Side-chain replacements in a nanobody against a CdiA domain protein

The starting design is a 120-residue nanobody that sits mainly against strands and loops of its target, a tRNA nuclease CdiA C-terminal domain-containing protein from Coriobacteriia.

Target sequence: MPETGNIVIQGGVKPWPHELRTAEALAAHDLTVTFLVRKEGEHQSSADVEIDGIEWEMKSPISNNLSNVQKTLRKAAHQSSCIIYDSQRVKNLTDQQIERELRKQAKAFRSIKHVIFVTKKRNLIDIK

Starting design: EVQLLESGGGEVQPGGSLRLSCAASPLNISRSRMSWYRQAPGKQREWVSVITFPGIIEYAESVKGRFTISRDNAKNTLYLQMSSLRAEDTAVYYCAKEYLQLGEVIILSWGQGTLVTVKP

This is the structural model for those sequences.
């Protein structure tokens, strides 16, 4: 039994290393993150993980400019209204710059209900 | 080890209100699936309400519209605001820390309970 958070990987799922690093940061903050097997016959897009019974889309873009924040959120919103944005691979932008842009863009996307920002220092910030 | 301490129970007239509190330590309540349960004399413990990590809230049908679950993240405290109380709400109320794993709710910790008595 985990003392705080946990990572659960359904059989046959092979998360990418950057996805595991995002999940590890979430688990360090008392969340249980489950990587989901896609349901057979499902033709719709589905989110990458389940946290607390809700499907979340995790994004960890490789980017050096703020314009990519909107692009990343737009792509993620097609998959889920609940989005995790991890700046682990974003070069040449501070987390302060990224946070400010995330708040601006998440507000503009009406379909997005929740955004969690995982910072380079592996802290969680509630954006929306 | 997770410790949950309920308070706020007492006697109340039908139609009255009470606010229950559940102080949590060392867990971070803002990142936790937290729930209230109750157990009336001679009955099994039953679920009352839950608040999830992103703040999604659900209620048992018997309390919907009368009870409000909330949390104060700064105080690390879970609340249950009860109004329009009825005799059948008489029970010991427990808070619980849960987590959801592959569709299964697992109770990590229970509080000791606080008694709510609604006079007949």
């Amino acid at each position: 039994m985990p003392e705080t958070g946990n990572i659960v990987i359904q059989g046959g799922v092979k998360p990418w290393p950057h996805e595991l690093r995002t999940a590890e940061a979430l688990a360090a903050h008392d969340l249980t993150v489950t990587f989901l097997v896609r349901k057979e016959g499902e033709h719709q897009s589905s989110a990458d993980v389940e946290i607390d019974g809700i499907e979340w889309e995790m994004k960890s873009p490789i980017s050096n400019n703020l314009s990519n924040v909107q692009k990343t959120l737009r792509k993620a919103a097609h998959q889920s209204s609940c989005i995790i944005y991890d700046s682990q691979r974003v070069k040449n932008l501070t987390d302060q710059q990224i946070e400010r842009e995330l708040r601006k863009q998440a507000k503009a996307f009406r379909s997005i209900k929740h955004v969690i920002f995982v910072t380079k220092k592996r802290n969680l910030i509630d954006i929306k | 080890e997770v410790q949950l301490l309920e308070s706020g129970g007492g006697e109340v007239q039908p139609g009255g209100s009470l606010r229950l509190s559940c102080a949590a330590s060392p867990l971070n309540i803002s990142r936790s699936r937290m729930s209230w349960y109750r157990q009336a004399p001679g009955k099994q413990r039953e679920w009352v309400s839950v608040i999830t990590f992103p703040g999604i809230i659900e209620y048992a049908e018997s309390v919907k519209g009368r009870f409000t679950i909330s949390r104060d993240n700064a105080k690390n405290t879970l609340y249950l605001q009860m109004s329009s109380l009825r005799a059948e709400d008489t029970a010991v109320y427990y808070c619980a820390k849960e987590y959801l794993q592959l569709g299964e709710v697992i109770i990590l910790s229970w509080g000791q309970g606080t008694l709510v008595t609604v006079k007949p």

Numbering runs sequentially along each chain, not by an antibody scheme. Of the three binding loops, CDR1 pairs R31 with target D126 and R33 with target D52. CDR2 lays F53 and P54 on a largely hydrophobic patch around target W56, while CDR3 reaches target V8, Q10, T34, D52 and G53. All structures and outcomes here come from computation, not measurement. Each design is compared with the baseline, the best design so far.

Binder L100, in CDR3, rests on target D52 and G53. Does L to K at position 100 weaken or strengthen the association?

Result: It strengthens the predicted association and becomes the baseline. Lysine keeps only the contact with target G53, and binder I56 picks up target H114. A positive charge may suit this acidic neighborhood, although no salt bridge appears.

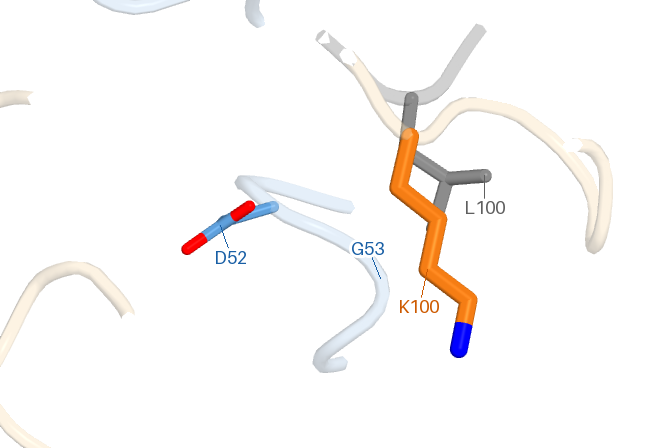
L to K at position 100, with the old side chain gray, the new one orange, and target D52 and G53 blue. Here and below, any dashes link polar atoms that lie close in one sampled model; some don't hold up in repeat predictions, and the text doesn't count them.

Binder I106, in CDR3, has no steady partner. Does I to T at position 106 make the nanobody bind better?

Result: No, predicted binding stays about the same, and I106 is kept. Threonine also finds no partner, which probably explains the indifference.

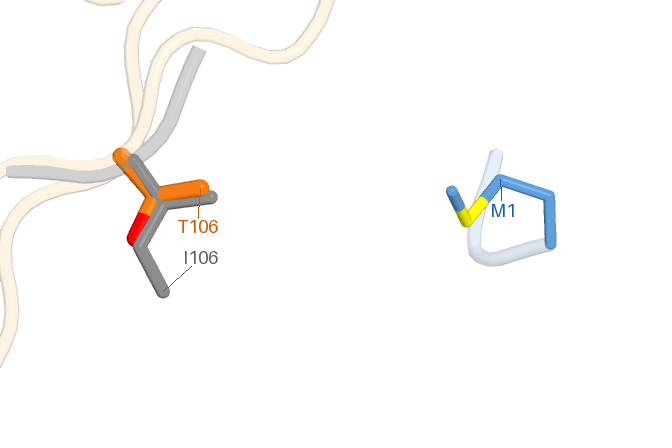
I to T at position 106, with target M1.

Binder R31 grazes target H29 and L124, R33 forms a salt bridge with target D52, and Q101 brushes target T34. How do R to L at position 31, R to H at position 33 and Q to I at position 101 together compare with the baseline?

Result: This design probably underperforms it by far. No reliable pose emerges, so contacts cannot explain why, though losing the salt bridge is a plausible contributor.

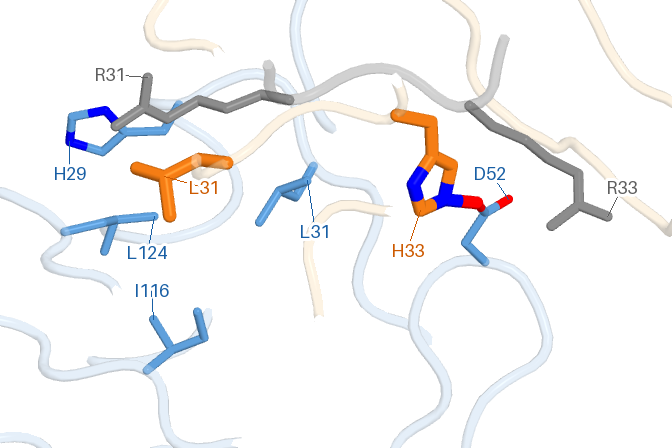
R to L at position 31 and R to H at position 33, with target H29, D52 and L124.

Binder R31 only skims target H29, D30, L31 and L124. Does R to W at position 31 damage binding?

Result: It doesn't; predicted binding improves greatly, and W31 is carried forward. Tryptophan lies against target H29, L31, L124, I125 and D126, and its broad ring probably covers this partly nonpolar surface better than a flexible arginine. Elsewhere, CDR3 gains contacts while binder I56 loses its own.

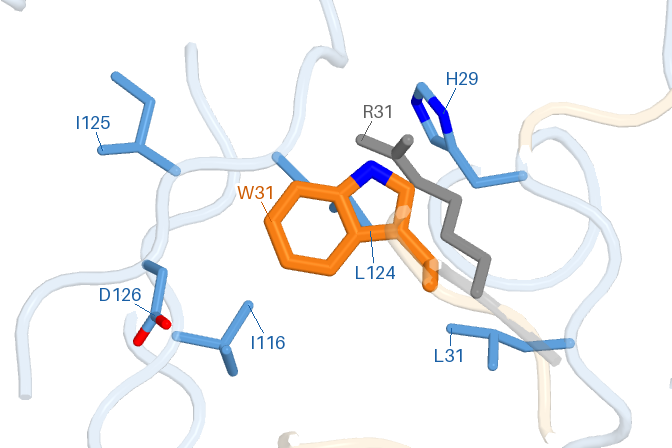
R to W at position 31, with target H29, L31, L124 and D126.

In CDR3, K97 hydrogen-bonds to the backbone of target D30, Y99 leans on target T32, and Q101 hydrogen-bonds to target T34. Given K to R at position 97, Y to N at position 99 and Q to V at position 101, is binding predicted to drop?

Result: No, it is predicted to rise, and all three join the baseline. R97 only grazes target D30, but N99 hydrogen-bonds to target T32 and V101 packs against that same threonine. Binder L102 settles on target T34. The loop may fit this strand better, though no single replacement can be credited.

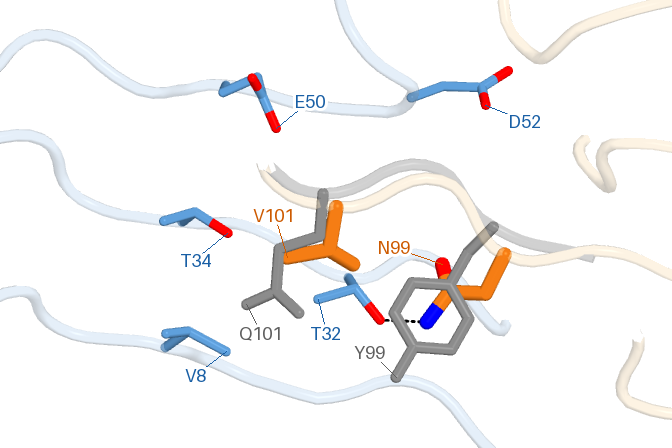
Q to V at position 101 and Y to N at position 99, with target T32, T34 and E50.

Binder N99 now hydrogen-bonds to target T32. Does N to L at position 99 undermine what the baseline does well?

Result: Yes, predicted binding weakens. Leucine touches target T32 but cannot hydrogen-bond through its side chain, suggesting that the polar link matters.

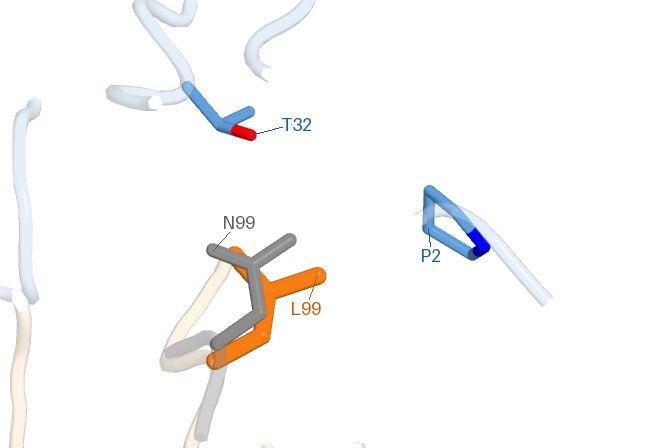
N to L at position 99, with target P2 and T32.

Binder W31 covers target H29 and L124 through D126, V101 meets target T32, and I106 now touches target M1. Do W to R at position 31, V to Q at position 101 and I to E at position 106 weaken or strengthen the association?

Result: They weaken it greatly in the prediction. R31 keeps target L124 and forms a salt bridge with target D126, Q101 makes only glancing contacts, and E106 has no steady partner. Binder N99 also loses its hydrogen bond. Reduced packing is a likely cause, but the blame cannot be divided.

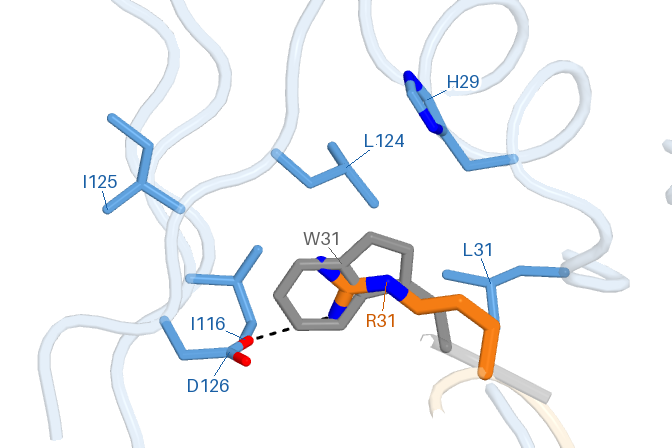
W to R at position 31, with target H29, L124 and D126.

Binder S32, in CDR1, lightly touches target D30. Does S to R at position 32 improve binding?

Result: No, predicted binding is about level, and S32 stays. Arginine forms a salt bridge with target D30, but the cost of desolvating and ordering it may cancel the gain.

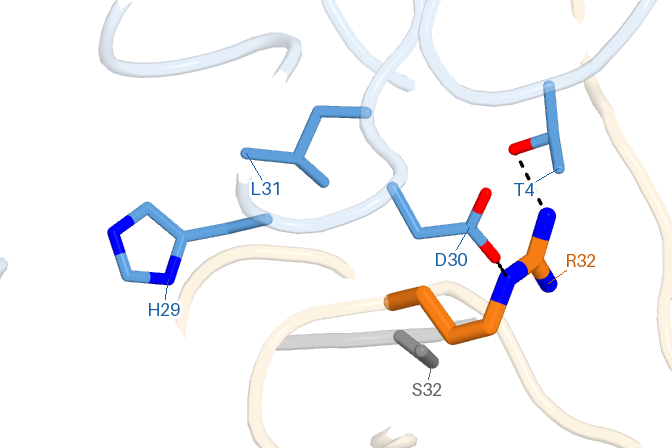
S to R at position 32, with target T4, H29 and D30.

Binder F53 nestles among target L31, I51, D52, W56 and I116, I56 brushes target I54 and H114, and L108 has no steady contact. How do F to Y at position 53, I to T at position 56 and L to W at position 108 compare with the baseline?

Result: Together they probably fall far short of it. Y53 trades target L31, I51 and D52 for a hydrogen bond to target D126, T56 has no lasting partner, and binder W31 loses target H29. W108 reaches target E3, T4 and G5, so added contacts need not mean a better fit.

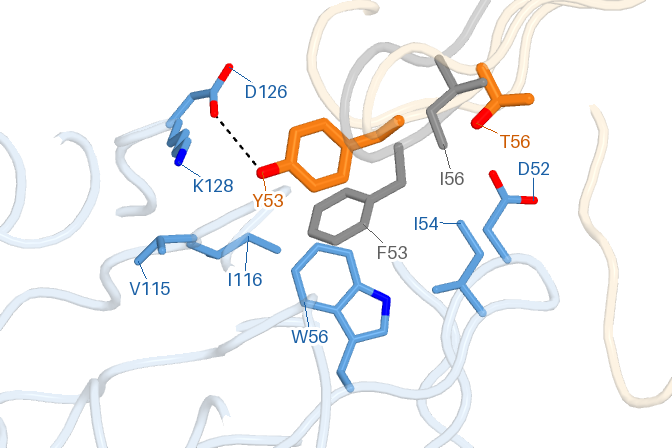
F to Y at position 53 and I to T at position 56, with target I54, W56 and D126.

Binder P54 sits on target I54, W56 and H114, L102 on target T34, and I106 on target M1. Do P to L at position 54, L to G at position 102 and I to E at position 106 damage binding?

Result: They do; predicted binding suffers badly. L54 loses target I54, G102 keeps only a backbone hydrogen bond to target E50, and E106 leaves target M1. Removing proline and adding glycine may loosen both loops, though the effects are not separated.

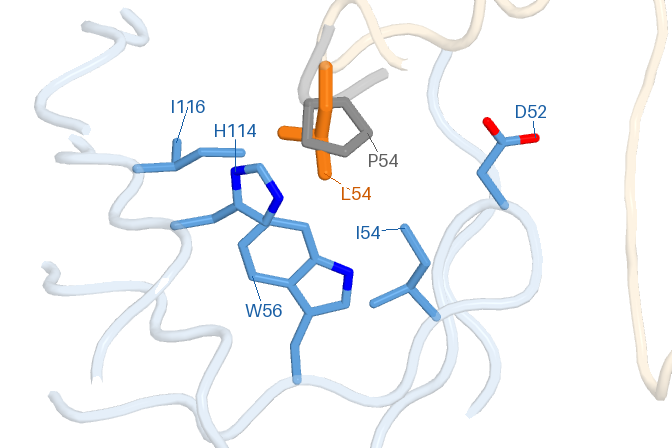
P to L at position 54, with target I54, W56 and H114.

Binder W31 spans target H29 and L124 through D126, K100 touches target D52 and G53, and I106 meets target M1. With W to Y at position 31, K to H at position 100 and I to A at position 106, is binding predicted to drop?

Result: Yes, it is predicted to drop steeply. Y31 hydrogen-bonds to the backbone of target L124 but misses target I125 and D126. H100 adds a backbone hydrogen bond with target G53, and A106 loses contact. The smaller ring and reduced positive charge could both contribute.

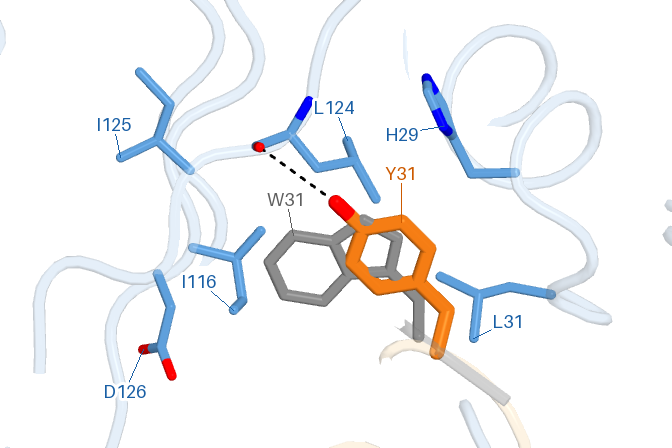
W to Y at position 31, with target H29, L124, I125 and D126.

Binder F53 fills the patch around target W56 and makes a backbone hydrogen bond to target D52. Does F to Y at position 53, alone, undermine the baseline?

Result: No, it keeps pace in predicted binding, and F53 is retained. Tyrosine holds target W56 and I116, and its hydrogen bond to target D126 may offset lost contacts, including binder R33's salt bridge. The earlier drop with Y53 therefore probably involves T56, W108 or the combination.

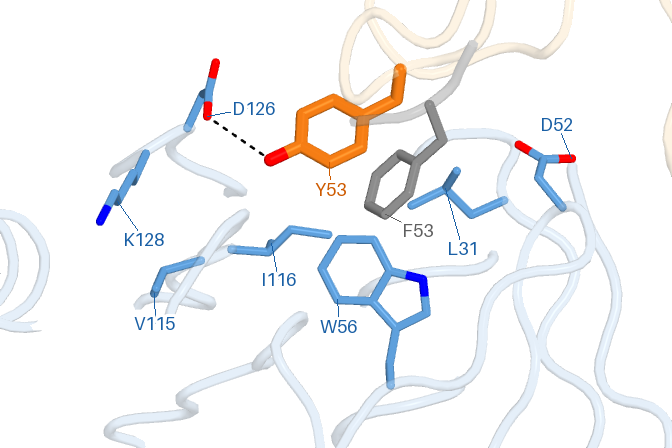
F to Y at position 53, with target W56, I116 and D126.

Binder W31 lies across target H29, L124, I125 and D126. Does W to R at position 31, alone, weaken or strengthen the association?

Result: It sharply weakens the predicted association. Arginine hydrogen-bonds to the backbone of target L124 and pairs with target D126, but gives up target H29 and I125. These polar links apparently cannot replace the ring's broad packing.

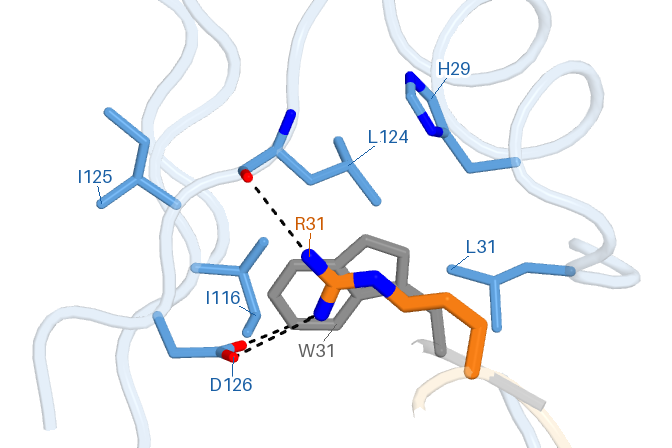
W to R at position 31, with target H29, L124, I125 and D126.

Binder L102 rests on target T34 and makes a backbone hydrogen bond to target E50. Does L to K at position 102 make binding better?

Result: No, it is predicted to bind far worse. The backbone bond survives, but the packing on target T34 goes, as does binder V101's on target T32. This spot seems to need a nonpolar side chain.

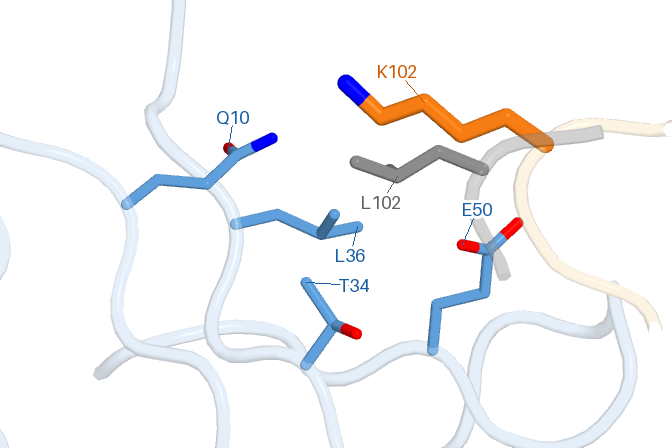
L to K at position 102, with target Q10, T34, L36 and E50.

Binder T52, in CDR2, just reaches target D52. How does T to S at position 52 compare with the baseline?

Result: It probably outperforms the baseline, and takes its place. Serine sits more closely against target D52, perhaps because dropping a methyl group relieves crowding.

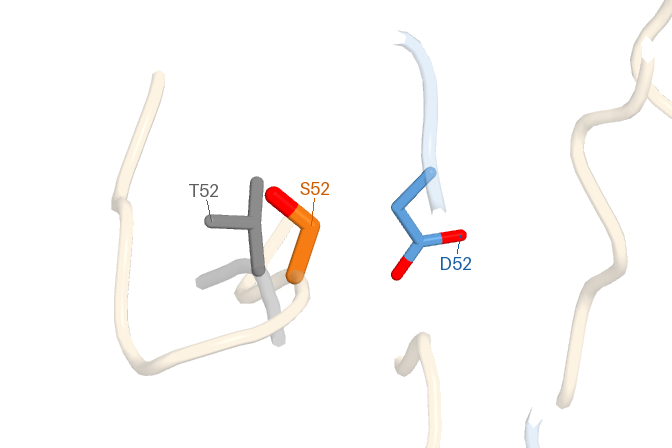
T to S at position 52, with target D52.

Binder S52 touches target D52, F53 occupies the patch around target W56, and I56 meets target H114. Do S to N at position 52, F to L at position 53 and I to L at position 56 damage binding?

Result: They do; predicted binding suffers. N52 keeps its partner and L56 adds target I54, but L53 loses target I51 and D52. Binder P54 shifts from target W56, H114 and I116 to target D126, suggesting that the combination seats CDR2 less well.

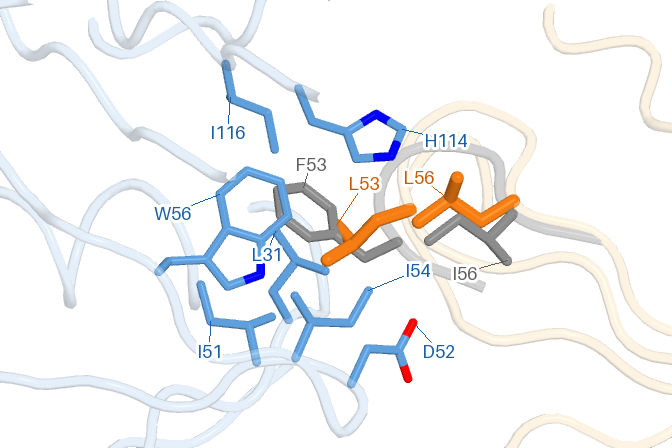
F to L at position 53 and I to L at position 56, with target I51, I54, W56 and H114.

Binder F53 and P54 share target W56 and I116, while K100 touches target D52. Do F to I at position 53, P to L at position 54 and K to V at position 100 undermine the baseline?

Result: Yes, predicted binding falls greatly. I53 loses target I51, W56 and I116, L54 trades target I116 for target I54, and V100 touches target D52 and G53. Binder S32 also lets go of target D30. Poorer filling of the hydrophobic patch is a plausible cause, though no replacement is isolated.

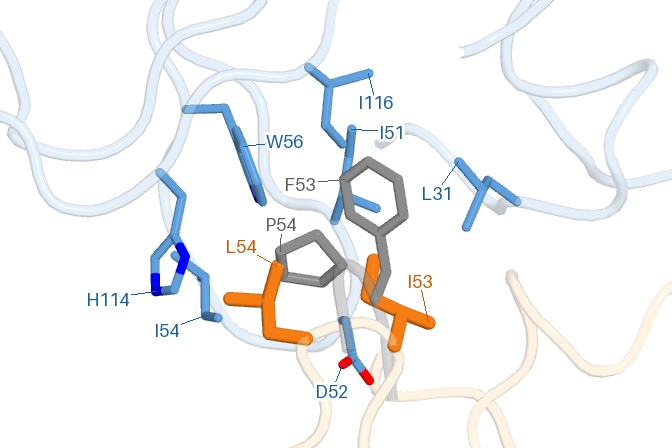
F to I at position 53 and P to L at position 54, with target I51, W56 and I116.

The best design overall differs from the start by W31, S52, R97, N99, K100 and V101, and is predicted to bind far better.

Final design: EVQLLESGGGEVQPGGSLRLSCAASPLNISWSRMSWYRQAPGKQREWVSVISFPGIIEYAESVKGRFTISRDNAKNTLYLQMSSLRAEDTAVYYCARENKVLGEVIILSWGQGTLVTVKP

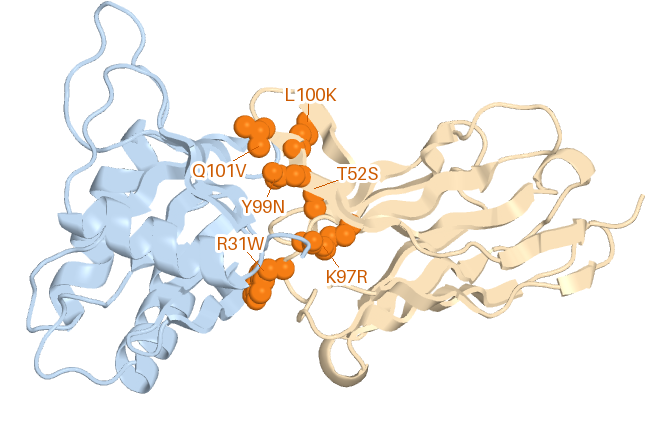
The whole final complex, with the target pale blue, the binder pale orange and side chains that differ from the start as orange spheres.

What does this target want from a binder? The predictions favor broad aromatic packing: tryptophan at position 31 over target H29, L124 and D126, and phenylalanine at 53 against target W56 and I116, where tyrosine does about as well. Beside that ring they favor a small serine at 52. Binder P54 and R33, which pairs with target D52, seem worth keeping, although both are changed only in combinations.

In CDR3, the predictions favor a hydrogen-bonding asparagine at 99 for target T32, lysine at 100 near target D52, and leucine at 102 on target T34. Binder R97 and V101 have support only as part of a group. They disfavor arginine at 31, leucine at 99 and lysine at 102, and suggest that an added salt bridge is no sure gain, especially when it costs nonpolar packing.